Scientist: How does a minibinder grip a site where exposed strand backbone and small nonpolar side chains lie beside acidic loops? The target is a cupin domain-containing protein from a candidate division NC10 bacterium.

The target sequence is: MAATKDEREFFDPRGLPWRPAPGYPRGVWEQVIAGGADEGVATRLLRFEPGAGNDAVVTHDFWEEIYIVSGTLESGGRPYPAGSVAVRPPGMPHGPFHSTGGCVTFEVRYRTR

The starting binder is: GVVLDPDNARLVQSILLPNDDGTTTATFTLQVRDDDGDVSFVPIRITVPNFERARAVEKAIREYFRQ

Backbone model:
């Protein structure tokens, strides 16, 4: 059976739980808005506490689109402030990521096949 | 049971983490489909001498499970 995201009109997500992001270093949390049974079919917020991050390089076989909601995310010696976006096709290596001051991102993962 | 072969599994994520001691820990997540069409995700974790070895293993895994 294929993983899906449930239909849901506008709602306030602030009541949804934050949990430690699986596979991420201490200080990185996720709030799953939709999906999540399949890593490649999910909508979530990801939150880095000040100082969080690691040196990992990640590649995955699904699309991932990112909007930085608040704070700053650092990679490749460059800071990316709120309003920054990324589009990651399947197979694109990305990371490492750190956040000196903390940040929140909005992330959509999906498969086209 | 679940059988890991190219027809029933694919590599969906790799995480290559360089360690302070010079080694690299690689975590590969495989999506595996059983005979009923149910999907599960199986992690495989190895530590290799360096980052380039980890990339070589990643390439080999991706080619074995290419679809």
């Amino acid at each position: 059976m294929a993983a899906t995201k449930d239909e849901r009109e506008f709602f306030d997500p602030r009541g949804l739980p934050w949990r430690p992001a699986p596979g991420y270093p201490r200080g990185v949390w996720e709030q799953v808005i939709a999906g999540g049974a399949d890593e490649g079919v999910a909508t979530r917020l990801l939150r880095f506490e000040p100082g969080a991050g690691n040196d990992a390089v990640v590649t995955h076989d699904f699309w991932e689109e990112i909007y930085i909601v608040s704070g700053t995310l650092e990679s490749g010696g460059r800071p990316y402030p709120a309003g920054s976006v990324a589009v990651r096709p399947p197979g694109m290596p990305h990371g490492p990521f750190h956040s000196t001051g903390g940040c929140v991102t909005f992330e959509v993962r999906y498969r086209t096949r | 049971g679940v059988v890991l072969d190219p027809d029933n599994a694919r590599l969906v994520q790799s995480i290559l983490l360089p360690n302070d001691d010079g080694t690299t820990t690689a975590t590969f997540t495989l999506q595996v489909r059983d005979d009923d069409g149910d999907v599960s995700f199986v992690p495989i974790r190895i530590t290799v001498p360096n980052f380039e070895r980890a990339r070589a293993v990643e390439k080999a895994i991706r080619e074995y499970f290419r679809q």

Colleague: Its first strand pairs with the backbone of target V57, T59 and D61. All structures and effects here are computed predictions, with no laboratory measurement behind them.

Scientist: Take Q13→A with L16→S in that strand. Q13 hydrogen-bonds to target E39 and rests against V58 and H60, while L16 pairs with the V57 backbone.

Colleague: Predicted affinity is far lower, and the binder has no reliable placement. Smaller side chains may weaken both packing and strand formation, but the two effects can't be separated.

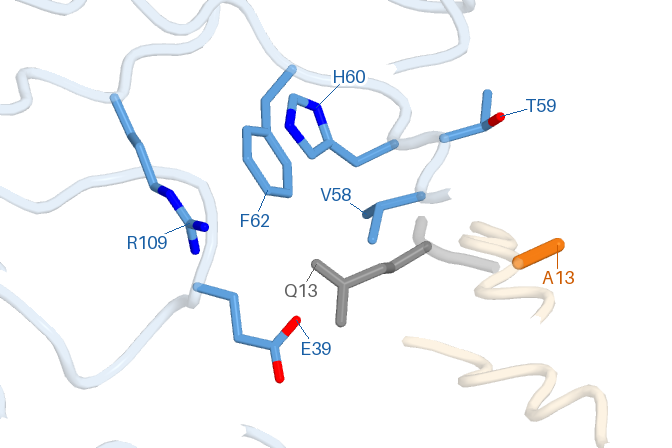
Q13→A overlaid on the earlier pose near target E39, V58 and H60, with the old side chain gray, the new one orange and target residues blue. Here and below, any dashes link polar atoms that lie close in one sampled model; a bond that most other predictions lack is treated as absent in the text.

Scientist: What about R10→E? This first-strand arginine forms a salt bridge with target D61, though it also lies near the positive R111.

Colleague: The calculation strongly disfavors it, leaving the binding geometry uncertain. Reversing the charge probably turns attraction to D61 into repulsion.

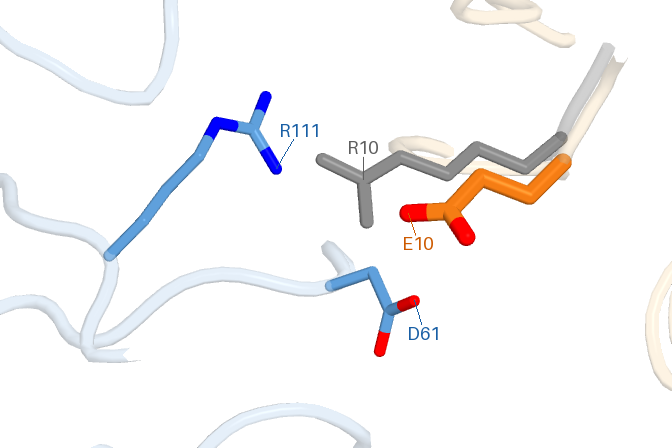
R10→E beside target D61 and R111.

Scientist: And F41→Y, on the third strand, where the ring lies against target D38?

Colleague: Predicted affinity is essentially unchanged, so the baseline stays. Tyrosine keeps that contact and adds a hydrogen bond to D38, while binder Q13 loses its bond to target E39. The two may offset each other.

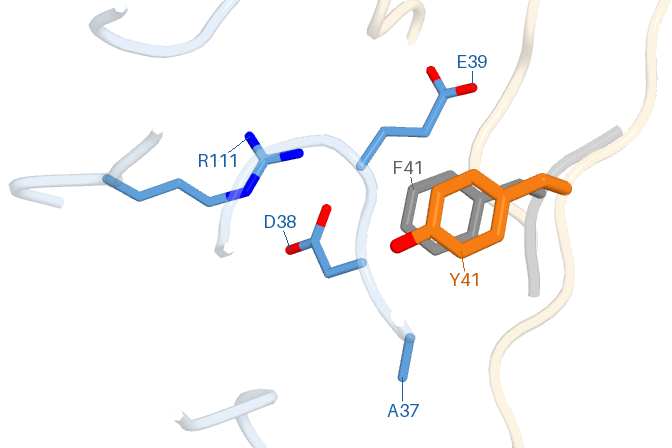
F41→Y near target D38 and E39.

Scientist: Suppose R10→E, at the D61 salt bridge, comes with L17→Q. That first-strand leucine covers target N54, D55 and A56.

Colleague: This variant is heavily disfavored by the calculation, with no dependable pose. R10→E does that alone, so we learn little about position 17.

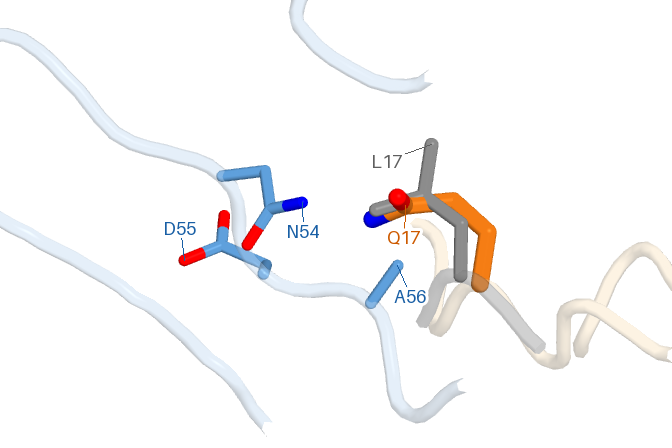
L17→Q beside target N54, D55 and A56.

Scientist: How about binder D38→K on the third strand with E58→V in the helix? The old residues only graze target M1 and T59, respectively.

Colleague: Predicted affinity is much lower. Neither new residue holds a contact. Binder R62 reaches target G91, but binder Q13, L17 and F41 lose their contacts with target E39, N54 and D38. The binder may shift, though neither substitution can be singled out.

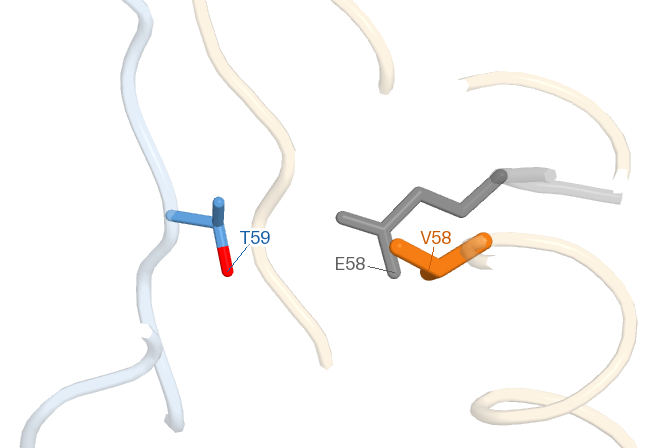
E58→V near target T59.

Scientist: What does L17→Q do alone, replacing the leucine over target N54 to A56?

Colleague: The calculation disfavors it. Glutamine touches only A56, suggesting that leucine's branched, nonpolar shape covers this loop better.

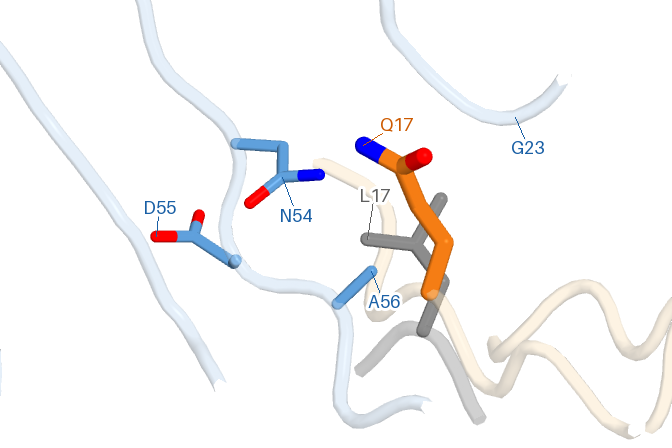
L17→Q alongside target N54, D55 and A56.

Scientist: Consider R10→N with L11→R. R10 bridges to target D61, which its neighbor L11 just brushes.

Colleague: Predicted affinity falls steeply, and no trustworthy complex emerges. An arginine one position along apparently can't replace the bridge, perhaps because neighboring strand side chains point opposite ways. L11→R could also do its own harm.

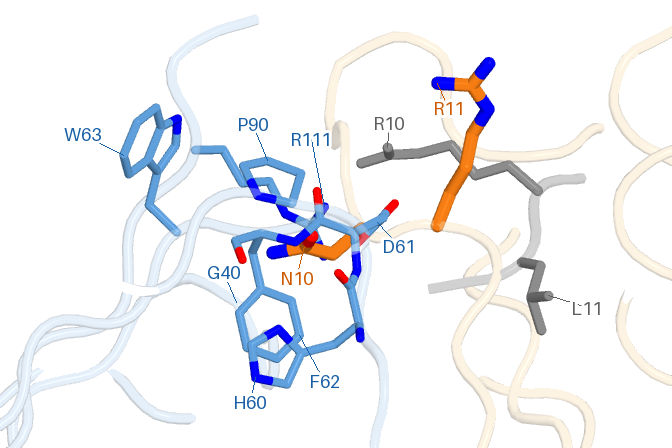
R10→N and L11→R overlaid on the earlier pose near target D61 and R111.

Scientist: And L16→F, where the leucine pairs with the backbone of target V57?

Colleague: This is favored by the calculation and becomes the baseline. Phenylalanine keeps the pairing and also presses against V57, plausibly burying more nonpolar surface. Binder S14 and E58 gain hydrogen bonds to target T59, while Q13, I15 and L17 lose contacts with target E39, V58 and N54.

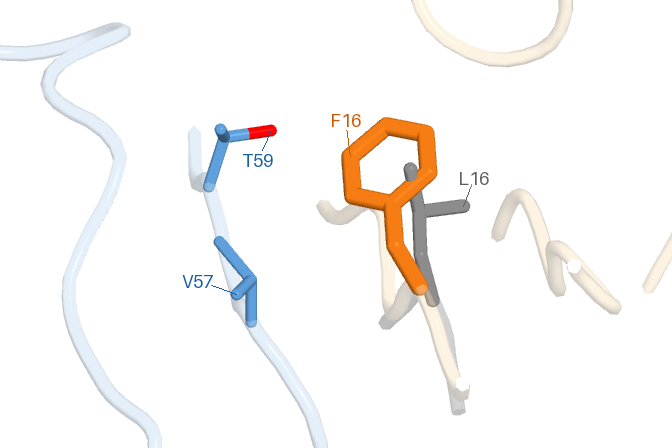
L16→F beside target V57 and T59.

Scientist: From there, what about Q13→M with R62→L in the helix? Q13 now only skims target E39 and V58 through H60, and R62 hardly reaches T59.

Colleague: Predicted affinity is higher, so both carry forward. M13 settles against target E39, H60 and F62, while binder L62 makes no lasting contact. A flexible, nonpolar side chain plausibly suits those two rings, but the gain belongs to the pair.

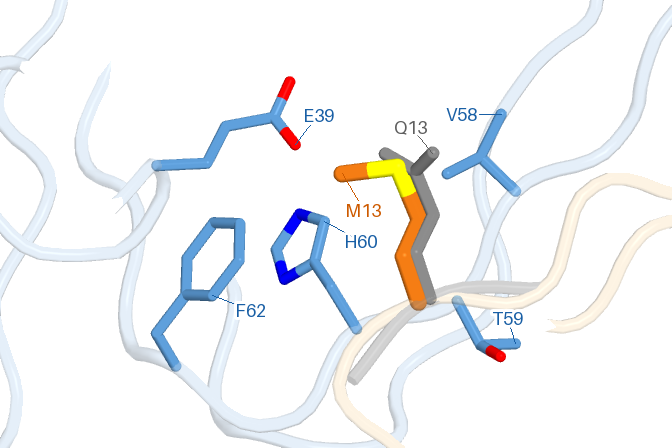
Q13→M among target E39, H60 and F62.

Scientist: What if R10→F puts a ring where arginine bridges to target D61?

Colleague: It is disfavored. F10 finds no stable partner, and M13 loses target E39, although binder V12 gains contact with target F62. Every replacement of R10 fares worse, which suggests the salt bridge matters.

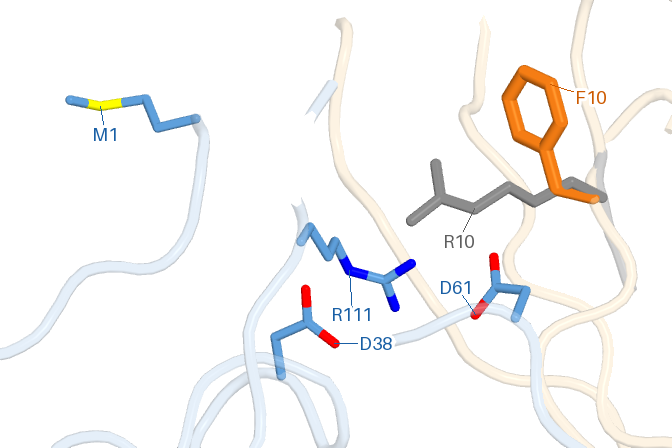
R10→F near target D61 and R111.

Scientist: And F41→R? In this baseline, the ring has only a glancing contact with target A37.

Colleague: The calculation is about indifferent, and F41 stays. Arginine forms salt bridges with target D38 and E39, but approaches R111, and M13 loses E39. Repulsion and the cost of shedding water may cancel the attraction.

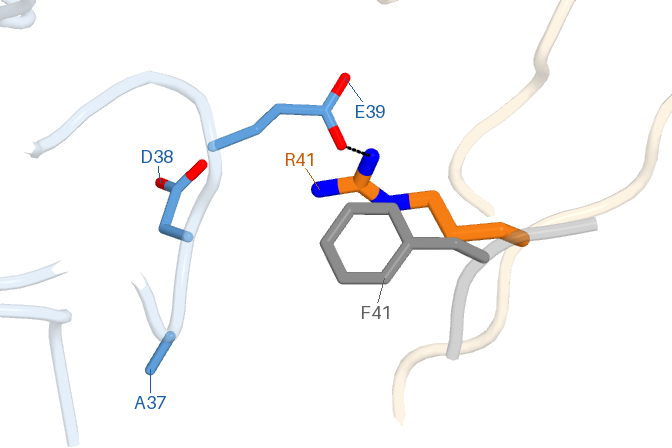
F41→R near target A37, D38 and E39.

Scientist: How does V12→N with Q67→S fare? V12 pairs with the backbone of target D61 and leans on that residue, which the terminal Q67 scarcely meets.

Colleague: Predicted affinity is lower. N12 keeps the pairing and hydrogen-bonds to target R111, but loses the packing, and S67 has no persistent contact. Asparagine suits strands less well than valine, a possible cause, though Q67→S may contribute.

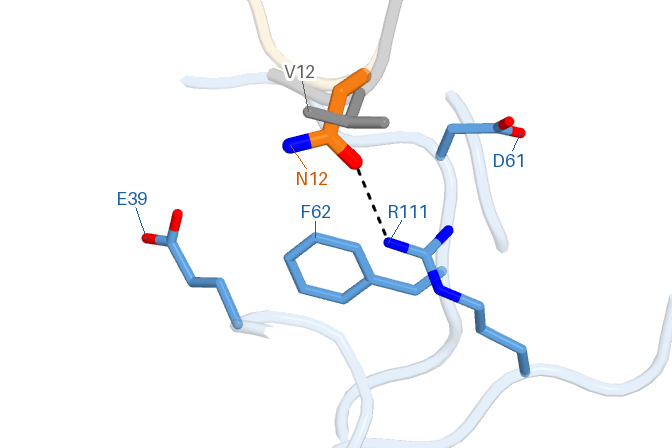
V12→N beside target D61 and R111.

Scientist: Take L11→F with F16→Q. L11 lightly touches target D61, and F16 both pairs with and covers V57.

Colleague: The calculation disfavors this sharply and can't place the binder with confidence. Both variants with a polar residue at 16 fare badly, hinting that V57 needs nonpolar cover, but each carries a second substitution.

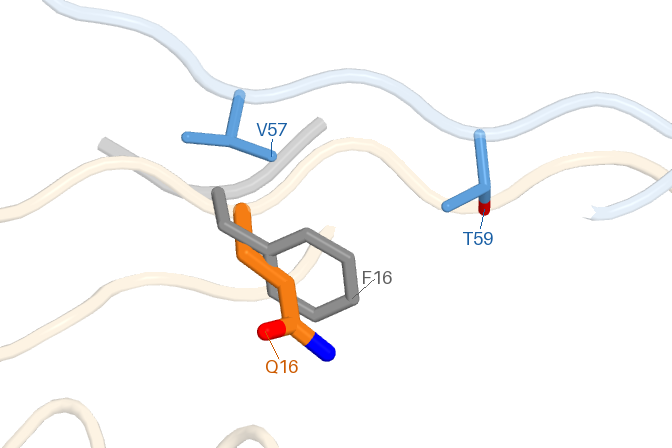
F16→Q overlaid on the earlier pose near target V57 and T59.

Scientist: What about D7→K, in a binder loop with no regular target contact?

Colleague: Predicted affinity hardly moves, and it isn't kept. Lysine doesn't engage the target either, probably sitting too far away, and M13 loses E39 without evident cost.

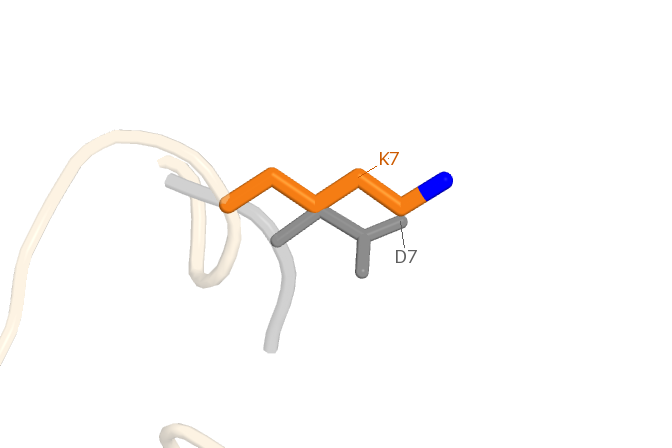
D7→K, with no target residue close enough to draw.

Scientist: And D20→K, in another loop that stays clear of the target?

Colleague: It is neither favored nor disfavored, so the baseline holds. K20 also stays clear, presumably facing solvent.

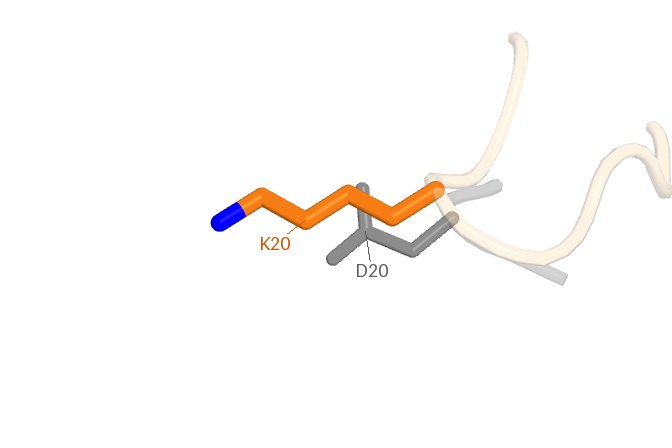
D20→K, with no target residue near enough to show.

Scientist: What about F65→L, at a helix position without sustained target contact?

Colleague: Predicted affinity is higher, making this the baseline. L65 remains off the interface and M13 loses target E39, so the contacts don't explain the gain.

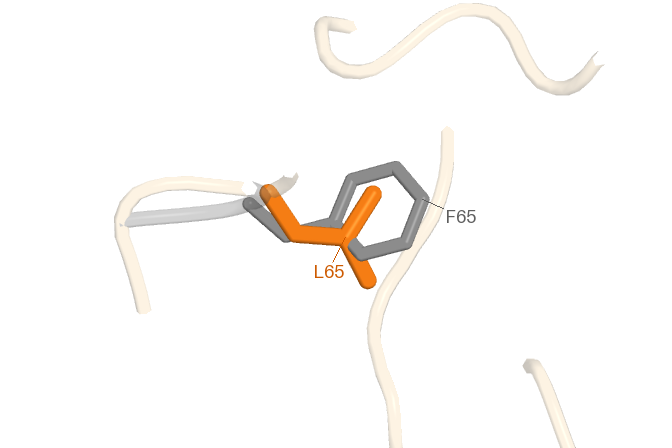
F65→L, with no target residue within drawing range.

Scientist: Which design comes out best overall?

Colleague: That one, combining Q13→M, L16→F, R62→L and F65→L. Its interface is modelled with confidence, and its predicted affinity is far higher than the starting binder's.

Its sequence is: GVVLDPDNARLVMSIFLPNDDGTTTATFTLQVRDDDGDVSFVPIRITVPNFERARAVEKAILEYLRQ

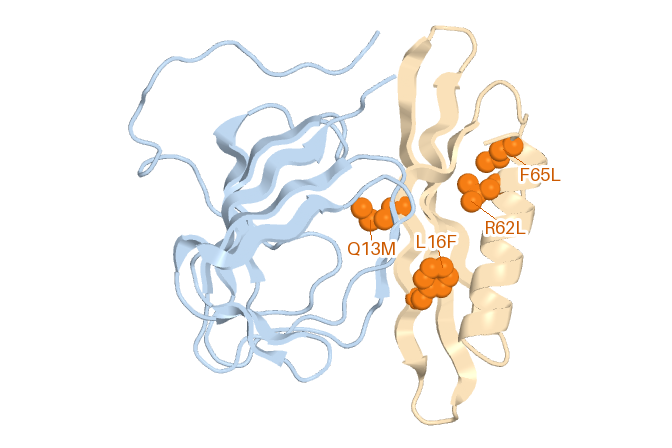
The final complex, with the target pale blue, the binder pale orange and the side chains that differ from the start as orange spheres.

Scientist: So what does this target want from a binder?

Colleague: The predictions favor a strand whose positions 12, 14 and 16 pair with the backbone of target D61, T59 and V57. Along it, they favor arginine at 10 to bridge to D61, an aromatic ring at 16 against V57, and leucine at 17 over D55 and A56. Valine at 12 and methionine at 13, the latter against target H60 and F62, also look suitable, though that evidence comes from paired substitutions. In the best model, binder S14 and E58 hydrogen-bond to target T59, P18 meets D55, and F51 adds cover over V57.

The calculation argues against removing or reversing the charge at 10, against glutamine at 17 and, less certainly, against polar side chains at 12 and 16. Extra polar contacts from position 41 and charge reversals at 7 or 20 bring no predicted benefit.